Client: The target is a DUF952 domain-containing protein from Alphaproteobacteria, or possibly one domain of it: MKVHCNVVYRVFKKEEFEEFKNKELFSGNTLDKESGFIHLSTKKQIFGTITKYYLEEKDLKVVKFNTSDLKHKLKWEKSRDEDFFPHFYGILRFDWITEIL

The starting nanobody, numbered sequentially along its chain like the target, is: QVQLQESGGGLVQAGGSLRLSCAASGTSSRVLWMGWYRQAPGKERELVASISEDGDTYYADSVKGRFTISRDNAKNTVYLQMNSLKPEDTAVYYCAVFVKVRELGIKIYFYWGQGTQVTVSS

A model of the two together, with the target as the first chain:
Amino acid sequence: MKVHCNVVYRVFKKEEFEEFKNKELFSGNTLDKESGFIHLSTKKQIFGTITKYYLEEKDLKVVKFNTSDLKHKLKWEKSRDEDFFPHFYGILRFDWITEIL
Amino acid sequence: QVQLQESGGGLVQAGGSLRLSCAASGTSSRVLWMGWYRQAPGKERELVASISEDGDTYYADSVKGRFTISRDNAKNTVYLQMNSLKPEDTAVYYCAVFVKVRELGIKIYFYWGQGTQVTVSS
Repeated sequence: MKVHCNVVYRVFKKEEFEEFKNKELFSGNTLDKESGFIHLSTKKQIFGTITKYYLEEKDLKVVKFNTSDLKHKLKWEKSRDEDFFPHFYGILRFDWITEIL
Repeated sequence: QVQLQESGGGLVQAGGSLRLSCAASGTSSRVLWMGWYRQAPGKERELVASISEDGDTYYADSVKGRFTISRDNAKNTVYLQMNSLKPEDTAVYYCAVFVKVRELGIKIYFYWGQGTQVTVSS
């Protein structure tokens, strides 16, 4: 179980990010809603996430969040490839963004 | 537009070594991530290794201890030293880069190469 990350990241398609910015809240895309949580990534997992799921997307936004803002709703769960991935069981707030890469 | 020039693939006997390289040209923007994925016939794409501009590396478990990724930021070039090659490493290896563009907001563009064949015979 990996629990020692201070930051997590989310990859957004352009349209998803603009909606997040306008509404100031993000409840997840289709995959997130089917899973029941918002999929996030560690810094080391970003390259793999984009190459696996976003190869045909050229206009992406990658944003950073502090795990302290996500609190107990952030869970580290085993997913693909035996790695633990950060899953957020809540709604992301735009003012939680600490950096846009 | 970013252009990727891959080299270093080929045929090698099991236990041998190859060094892949990939130079990114056509941009003065920051190259945030460089790396490699591979695809063998009938298999899904597999991340091999990646390296950030700060030097943070990631390796797939299947290549840990055998492959080493490095980059030369001045040349925007990524290298993959592949040692102790096995027949199961046979695949097309694709270079990919993620570039941060500062124009009118922050956007990340990714680019990938045409791939280079690596064949490991037993």

Consultant: Every structure and binding outcome here is a computed prediction, not a measurement.

Client: Would K107→M, in CDR3, be a step backward for this binder?

Consultant: No, the prediction is more like standing still. The substitution removes a positive charge and keeps a long, flexible side chain. Neither version has a reliable placement on the target, so the starting design remains the parent, the best so far on which each round builds.

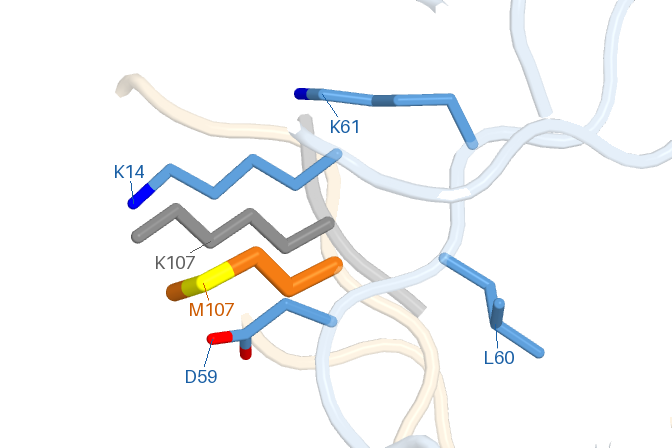
K107→M near target K14, D59, L60 and K61, with the old side chain gray, the new one orange and target residues blue. These views use one predicted model apiece and draw its polar contacts as dashes; the text goes by what most predictions agree on, which may be fewer bonds.

Client: Should W33→Y/G55→R be considered a gain-of-binding variant?

Consultant: No, predicted binding is neutral. CDR1 gets a smaller aromatic ring and CDR2 a long, positive side chain, but the pose remains uncertain and the pair is dropped.

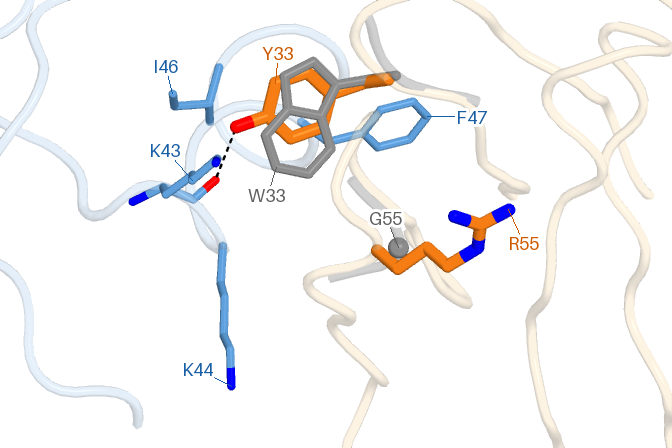
W33→Y/G55→R with target K43, K44, I46 and F47.

Client: Is the effect of I106→V on affinity positive, negative, or null?

Consultant: Null, as modelled. Valine shortens this CDR3 side chain by one carbon while keeping it branched and hydrophobic. The binder still finds no definite place to sit.

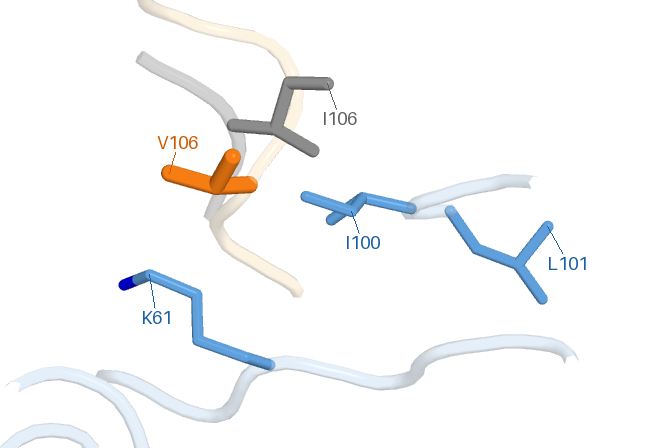
I106→V with target K61, I100 and L101.

Client: Is the binder improved by I106→Y?

Consultant: It appears not; the prediction hardly changes. A large aromatic ring does no more to settle the pose than valine, so size alone does not seem to be what this position lacks.

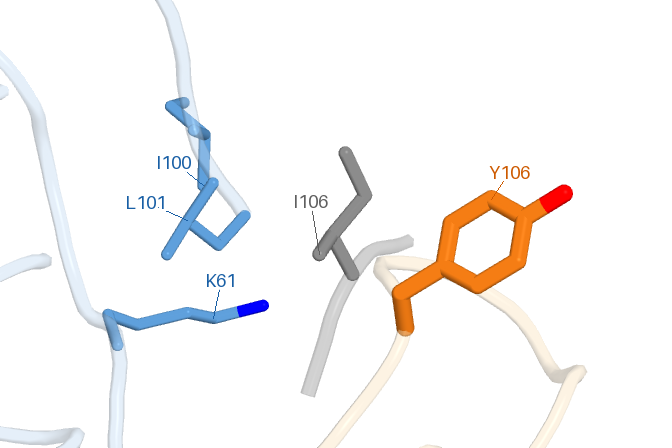
I106→Y with target K61, I100 and L101.

Client: Would T57→Y set the binder back?

Consultant: No, it is expected to stay level. Tyrosine offers more surface for packing in CDR2, but no trustworthy interface emerges with either residue.

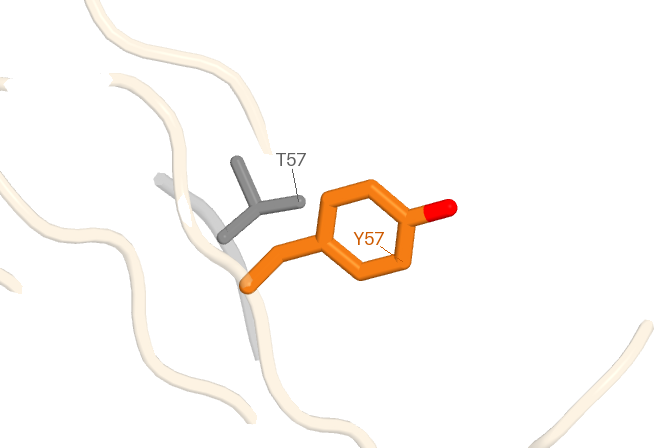
T57→Y, with no target residue near enough to be drawn.

Client: Does I108→Q count as a gain in binding?

Consultant: No, it is computed to be neutral. A hydrophobic CDR3 side chain becomes a polar amide, able to form hydrogen bonds. The docking stays too uncertain to assign it a partner.

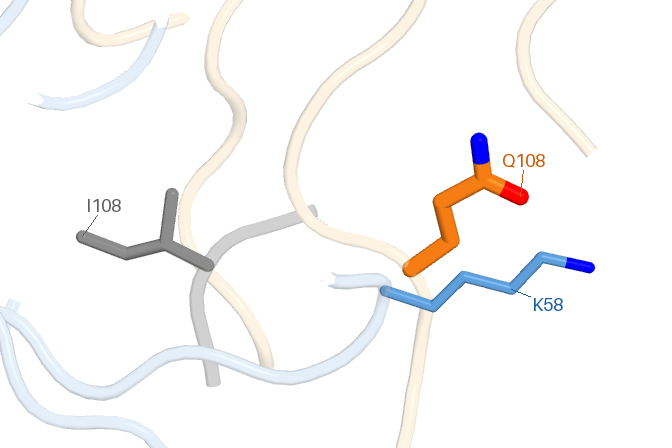
I108→Q with target K58, the old binder overlaid on the new pose.

Client: Is the effect of Y58→H positive, negative, or null?

Consultant: Null, by prediction. Histidine puts a smaller, more polar ring in CDR2, and the binder's position is as unresolved as before.

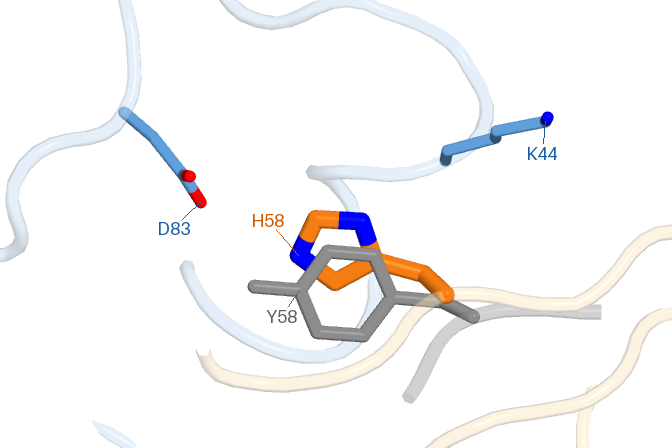
Y58→H with target K44 and D83.

Client: Is the binder improved by S50→L/I108→Y?

Consultant: It appears not; predicted binding worsens. Both substitutions add bulk, in CDR2 and CDR3 respectively. Without a dependable pose on either side, contacts cannot explain the loss, and neither substitution can be singled out.

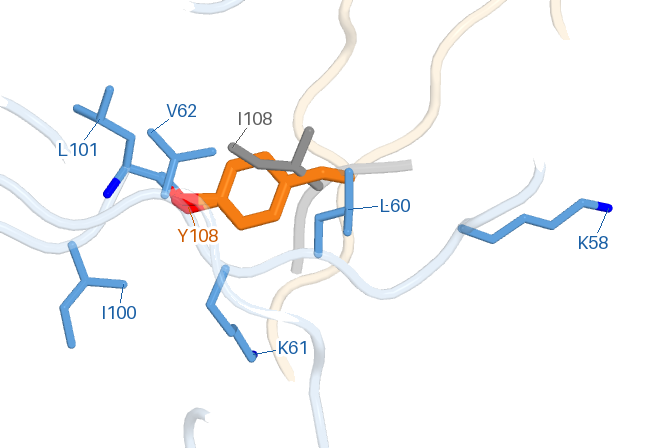
I108→Y with target K58, L60, K61, V62, I100 and L101.

Client: Would D56→R be a step backward?

Consultant: Yes, modelled binding worsens. This reverses a CDR2 charge from negative to positive, which could be unwelcome on a lysine-rich target. That is only a guess, since neither version docks convincingly. The starting design is still the parent.

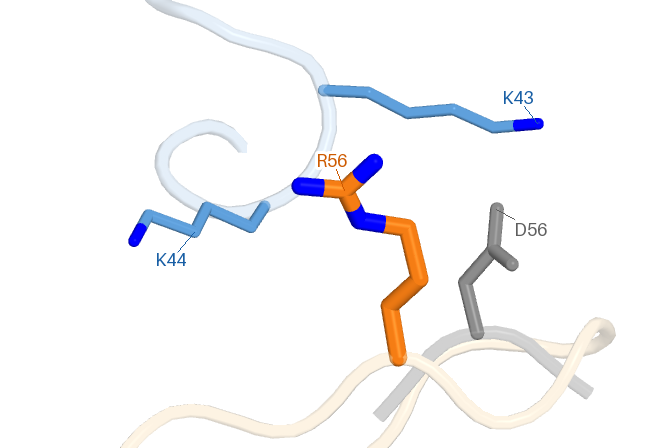
D56→R with target K43 and K44.

Client: Should I106→K/Y109→R be considered a gain-of-binding variant?

Consultant: Yes, it is predicted to gain binding, and a credible pose now appears. In CDR3, K106 rests against target I100, while R109 forms a salt bridge with target D59. Lysine's hydrocarbon stem can pack on a hydrophobic neighbor while its charged tip stays in water, and arginine complements an acidic side chain. Together they may fix the loop in place, though the credit cannot be divided. This pair becomes the new parent.

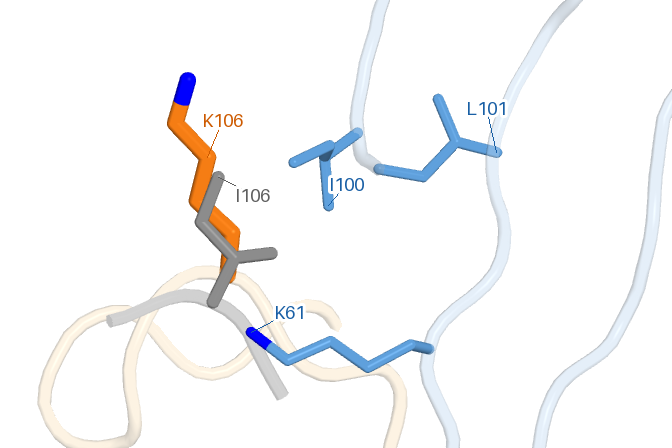
I106→K with target K61, I100 and L101.

Client: What about G35→T/F98→Y: positive, negative, or null?

Consultant: Strongly negative in the prediction. In the parent, G35 of CDR1 just grazes target F47, and F98 of CDR3 packs against target F47 and I50. After the substitutions, the binder no longer has a well-defined pose. Threonine may crowd the target's ring, or tyrosine's hydroxyl may sit badly on a hydrophobic patch; this round cannot separate the two.

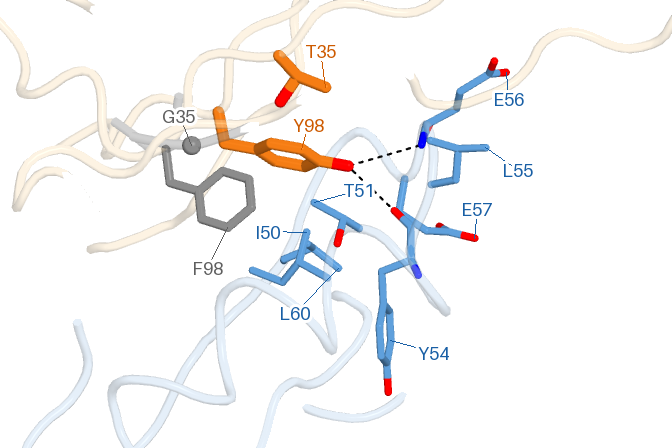
G35→T/F98→Y with target I50, T51, Y54, L55, E56, E57 and L60.

Client: Is the binder improved by G105→T?

Consultant: It appears not; computed binding is about the same. This CDR3 residue makes a backbone hydrogen bond to target K61 as either glycine or threonine. The added side chain seems to offer nothing further, so the parent keeps glycine.

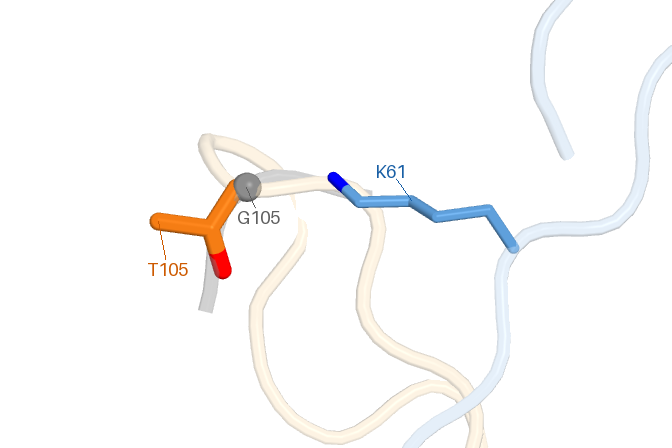
G105→T with target K61.

Client: Would F110→V be a step backward?

Consultant: No, it is predicted to be a large step forward. In the parent, F110 of CDR3 lies against target I50, Y54, L55 and L60. Valine gives up that packing and makes a backbone-to-backbone hydrogen bond with target K58. Meanwhile the binder's framework W112 settles onto target I50, T51 and Y54, and binder D61 is no longer close to the like charge of target D83.

Client: How can giving up hydrophobic packing help?

Consultant: The patch is taken over in part by tryptophan. My inference is that the phenyl ring is in the way of a better arrangement, whereas valine, which favors an extended backbone, lets the loop pair with the target's main chain. V110 joins the parent.

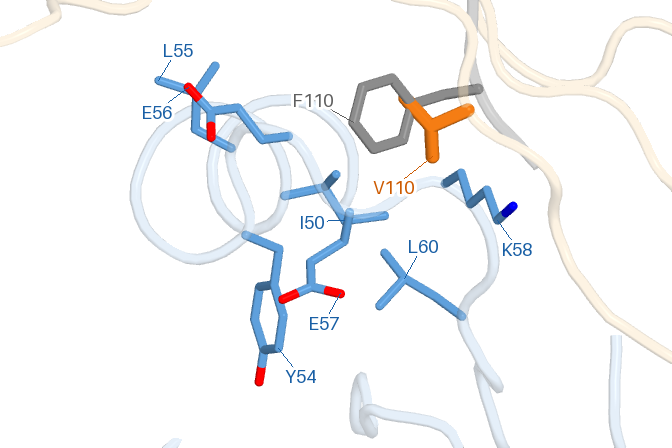
F110→V with target I50, Y54, L55, E56, E57, K58 and L60.

Client: Is A96→G a gain-of-binding variant?

Consultant: Yes, it gains binding in the model. At the base of CDR3, alanine's methyl group presses on target F47, which glycine only brushes. Binder W112 shifts from target I50 and Y54 onto F47. Binder Y58 and D61 pick up packing with target Q45 and D81 respectively, while binder W33 loses its packing on target K43. Removing the methyl probably makes room for the target's ring and lets the binder reseat. G96 is carried forward.

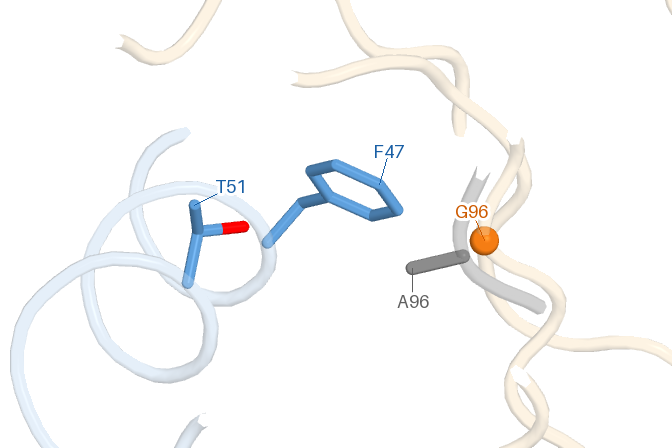
A96→G with target F47 and T51.

Client: Is the effect of K107→S positive, negative, or null?

Consultant: Null, as computed. Lysine packs against target D59 and forms a salt bridge with it, whereas serine only skims target L60, K61 and L101. Binder G105 gains a backbone hydrogen bond to target K61, and binder D61 loses its packing on target D81. These changes may cancel, or this salt bridge may matter little with R109 also available to target D59. The parent retains K107.

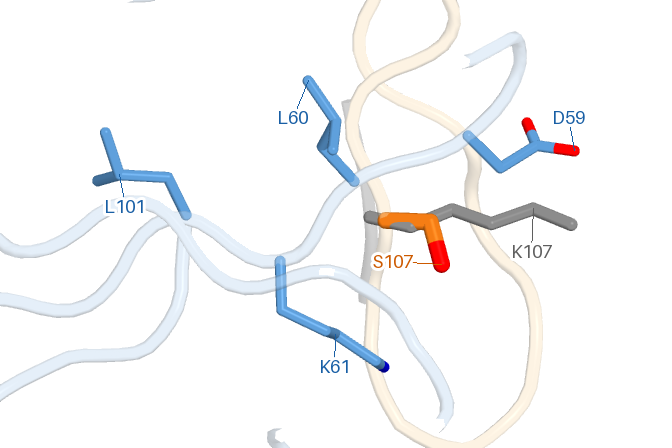
K107→S with target D59, L60, K61 and L101.

Client: Is the binder improved by G35→L?

Consultant: It appears not; predicted binding worsens sharply. Leucine does pack against target F47, where glycine has only a glancing contact. But binder W33 loses both its hydrogen bond to the backbone of target K43 and its packing on target I46, and binder D54 loses its salt bridge to K43. Binder K107 now lies against target K61 and near the like charge of target K14.

Leucine probably fills space that the target's ring needs and pushes the binder out of position. That would also fit the round containing G35→T, although F98→Y clouds that comparison.

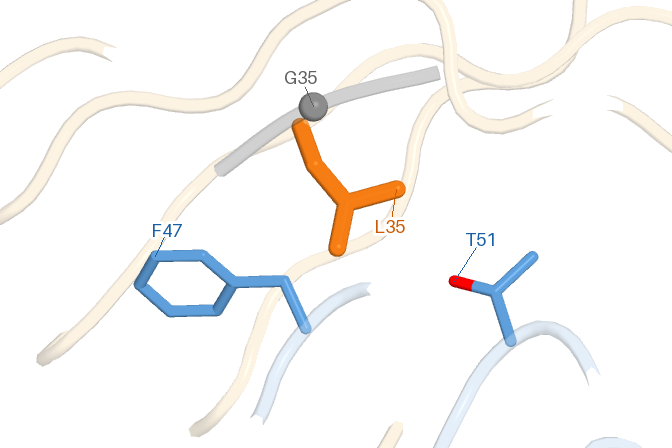
G35→L with target F47 and T51.

Client: Would D54→G be a step backward?

Consultant: No, more like standing still in the model. The CDR2 aspartate's salt bridge to target K43 disappears, and glycine makes no lasting contact in its place. Exposed salt bridges often add little because water serves both charges well, which may be the case here. The parent keeps D54.

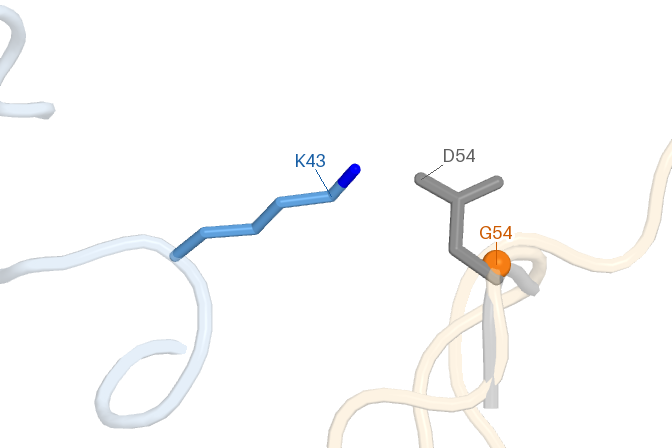
D54→G with target K43.

Client: Should G96→N be considered a gain-of-binding variant?

Consultant: No, it is expected to lose a great deal of binding. Asparagine turns glycine's faint contact with target F47 into real packing and adds a hydrogen bond to target T51. Elsewhere, binder W33 loses its hydrogen bond to the backbone of target K43, binder Y58 comes away from target K44 and Q45, and binder K107 approaches the positive charge of target K14. Glycine outperforms both alanine and asparagine here, which suggests that empty space is worth more than local contacts. G96 stays.

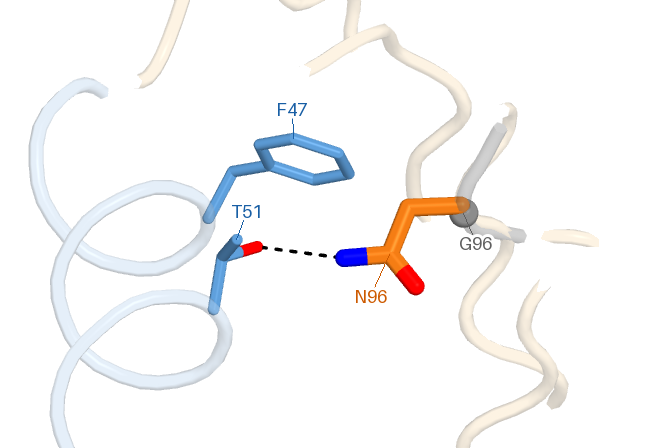
G96→N with target F47 and T51.

Client: Is the effect of Y111→F positive, negative, or null?

Consultant: Null, according to the prediction. This CDR3 tyrosine leans on target K58, while phenylalanine, lacking the hydroxyl, holds no consistent contact. That packing seems dispensable, and the parent is unchanged.

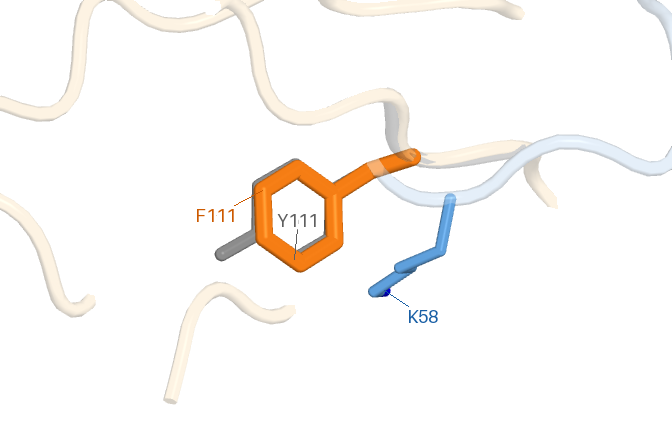
Y111→F with target K58.

Client: Which design comes out best overall?

Consultant: The one carrying A96→G/I106→K/Y109→R/F110→V. It is predicted to bind far better than the start, with a confidently modelled interface. Its sequence is: QVQLQESGGGLVQAGGSLRLSCAASGTSSRVLWMGWYRQAPGKERELVASISEDGDTYYADSVKGRFTISRDNAKNTVYLQMNSLKPEDTAVYYCGVFVKVRELGKKIRVYWGQGTQVTVSS

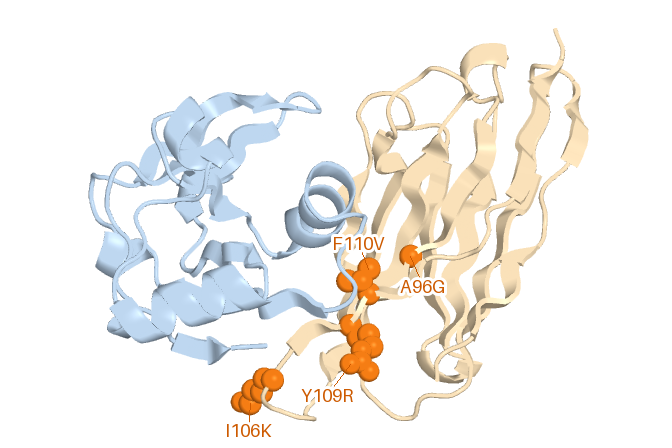
The whole final complex, with the target pale blue, the binder pale orange and side chains that differ from the start as orange spheres.

Client: What does this target want from a binder?

Consultant: The predictions favor room for target F47, with hydrophobic side chains around it. Binder W33, L47, F98 and W112 all pack against that ring, as does the small S50, while positions 35 and 96 do best as glycine. The framework takes part too: binder Y37 packs on target T51 and L55, and binder R45 hydrogen-bonds to the backbone of target T51 and K52.

They also favor a CDR3 that runs along the target's main chain, with binder I108 paired to target L60 and binder V110 to target K58. Position 110 prefers compact valine to phenylalanine. Long, positive side chains at 106 and 109 are favored as a pair, with K106 against target I100 and R109 bridging to target D59.

Binder positions 54, 105, 107 and 111 look more forgiving, each accepting a substitution with little predicted change. What the predictions argue against most strongly is bulk at 35 or 96, where a new contact with target F47 comes at the expense of contacts elsewhere. On weaker evidence, they also discourage D56→R and the S50→L/I108→Y pair.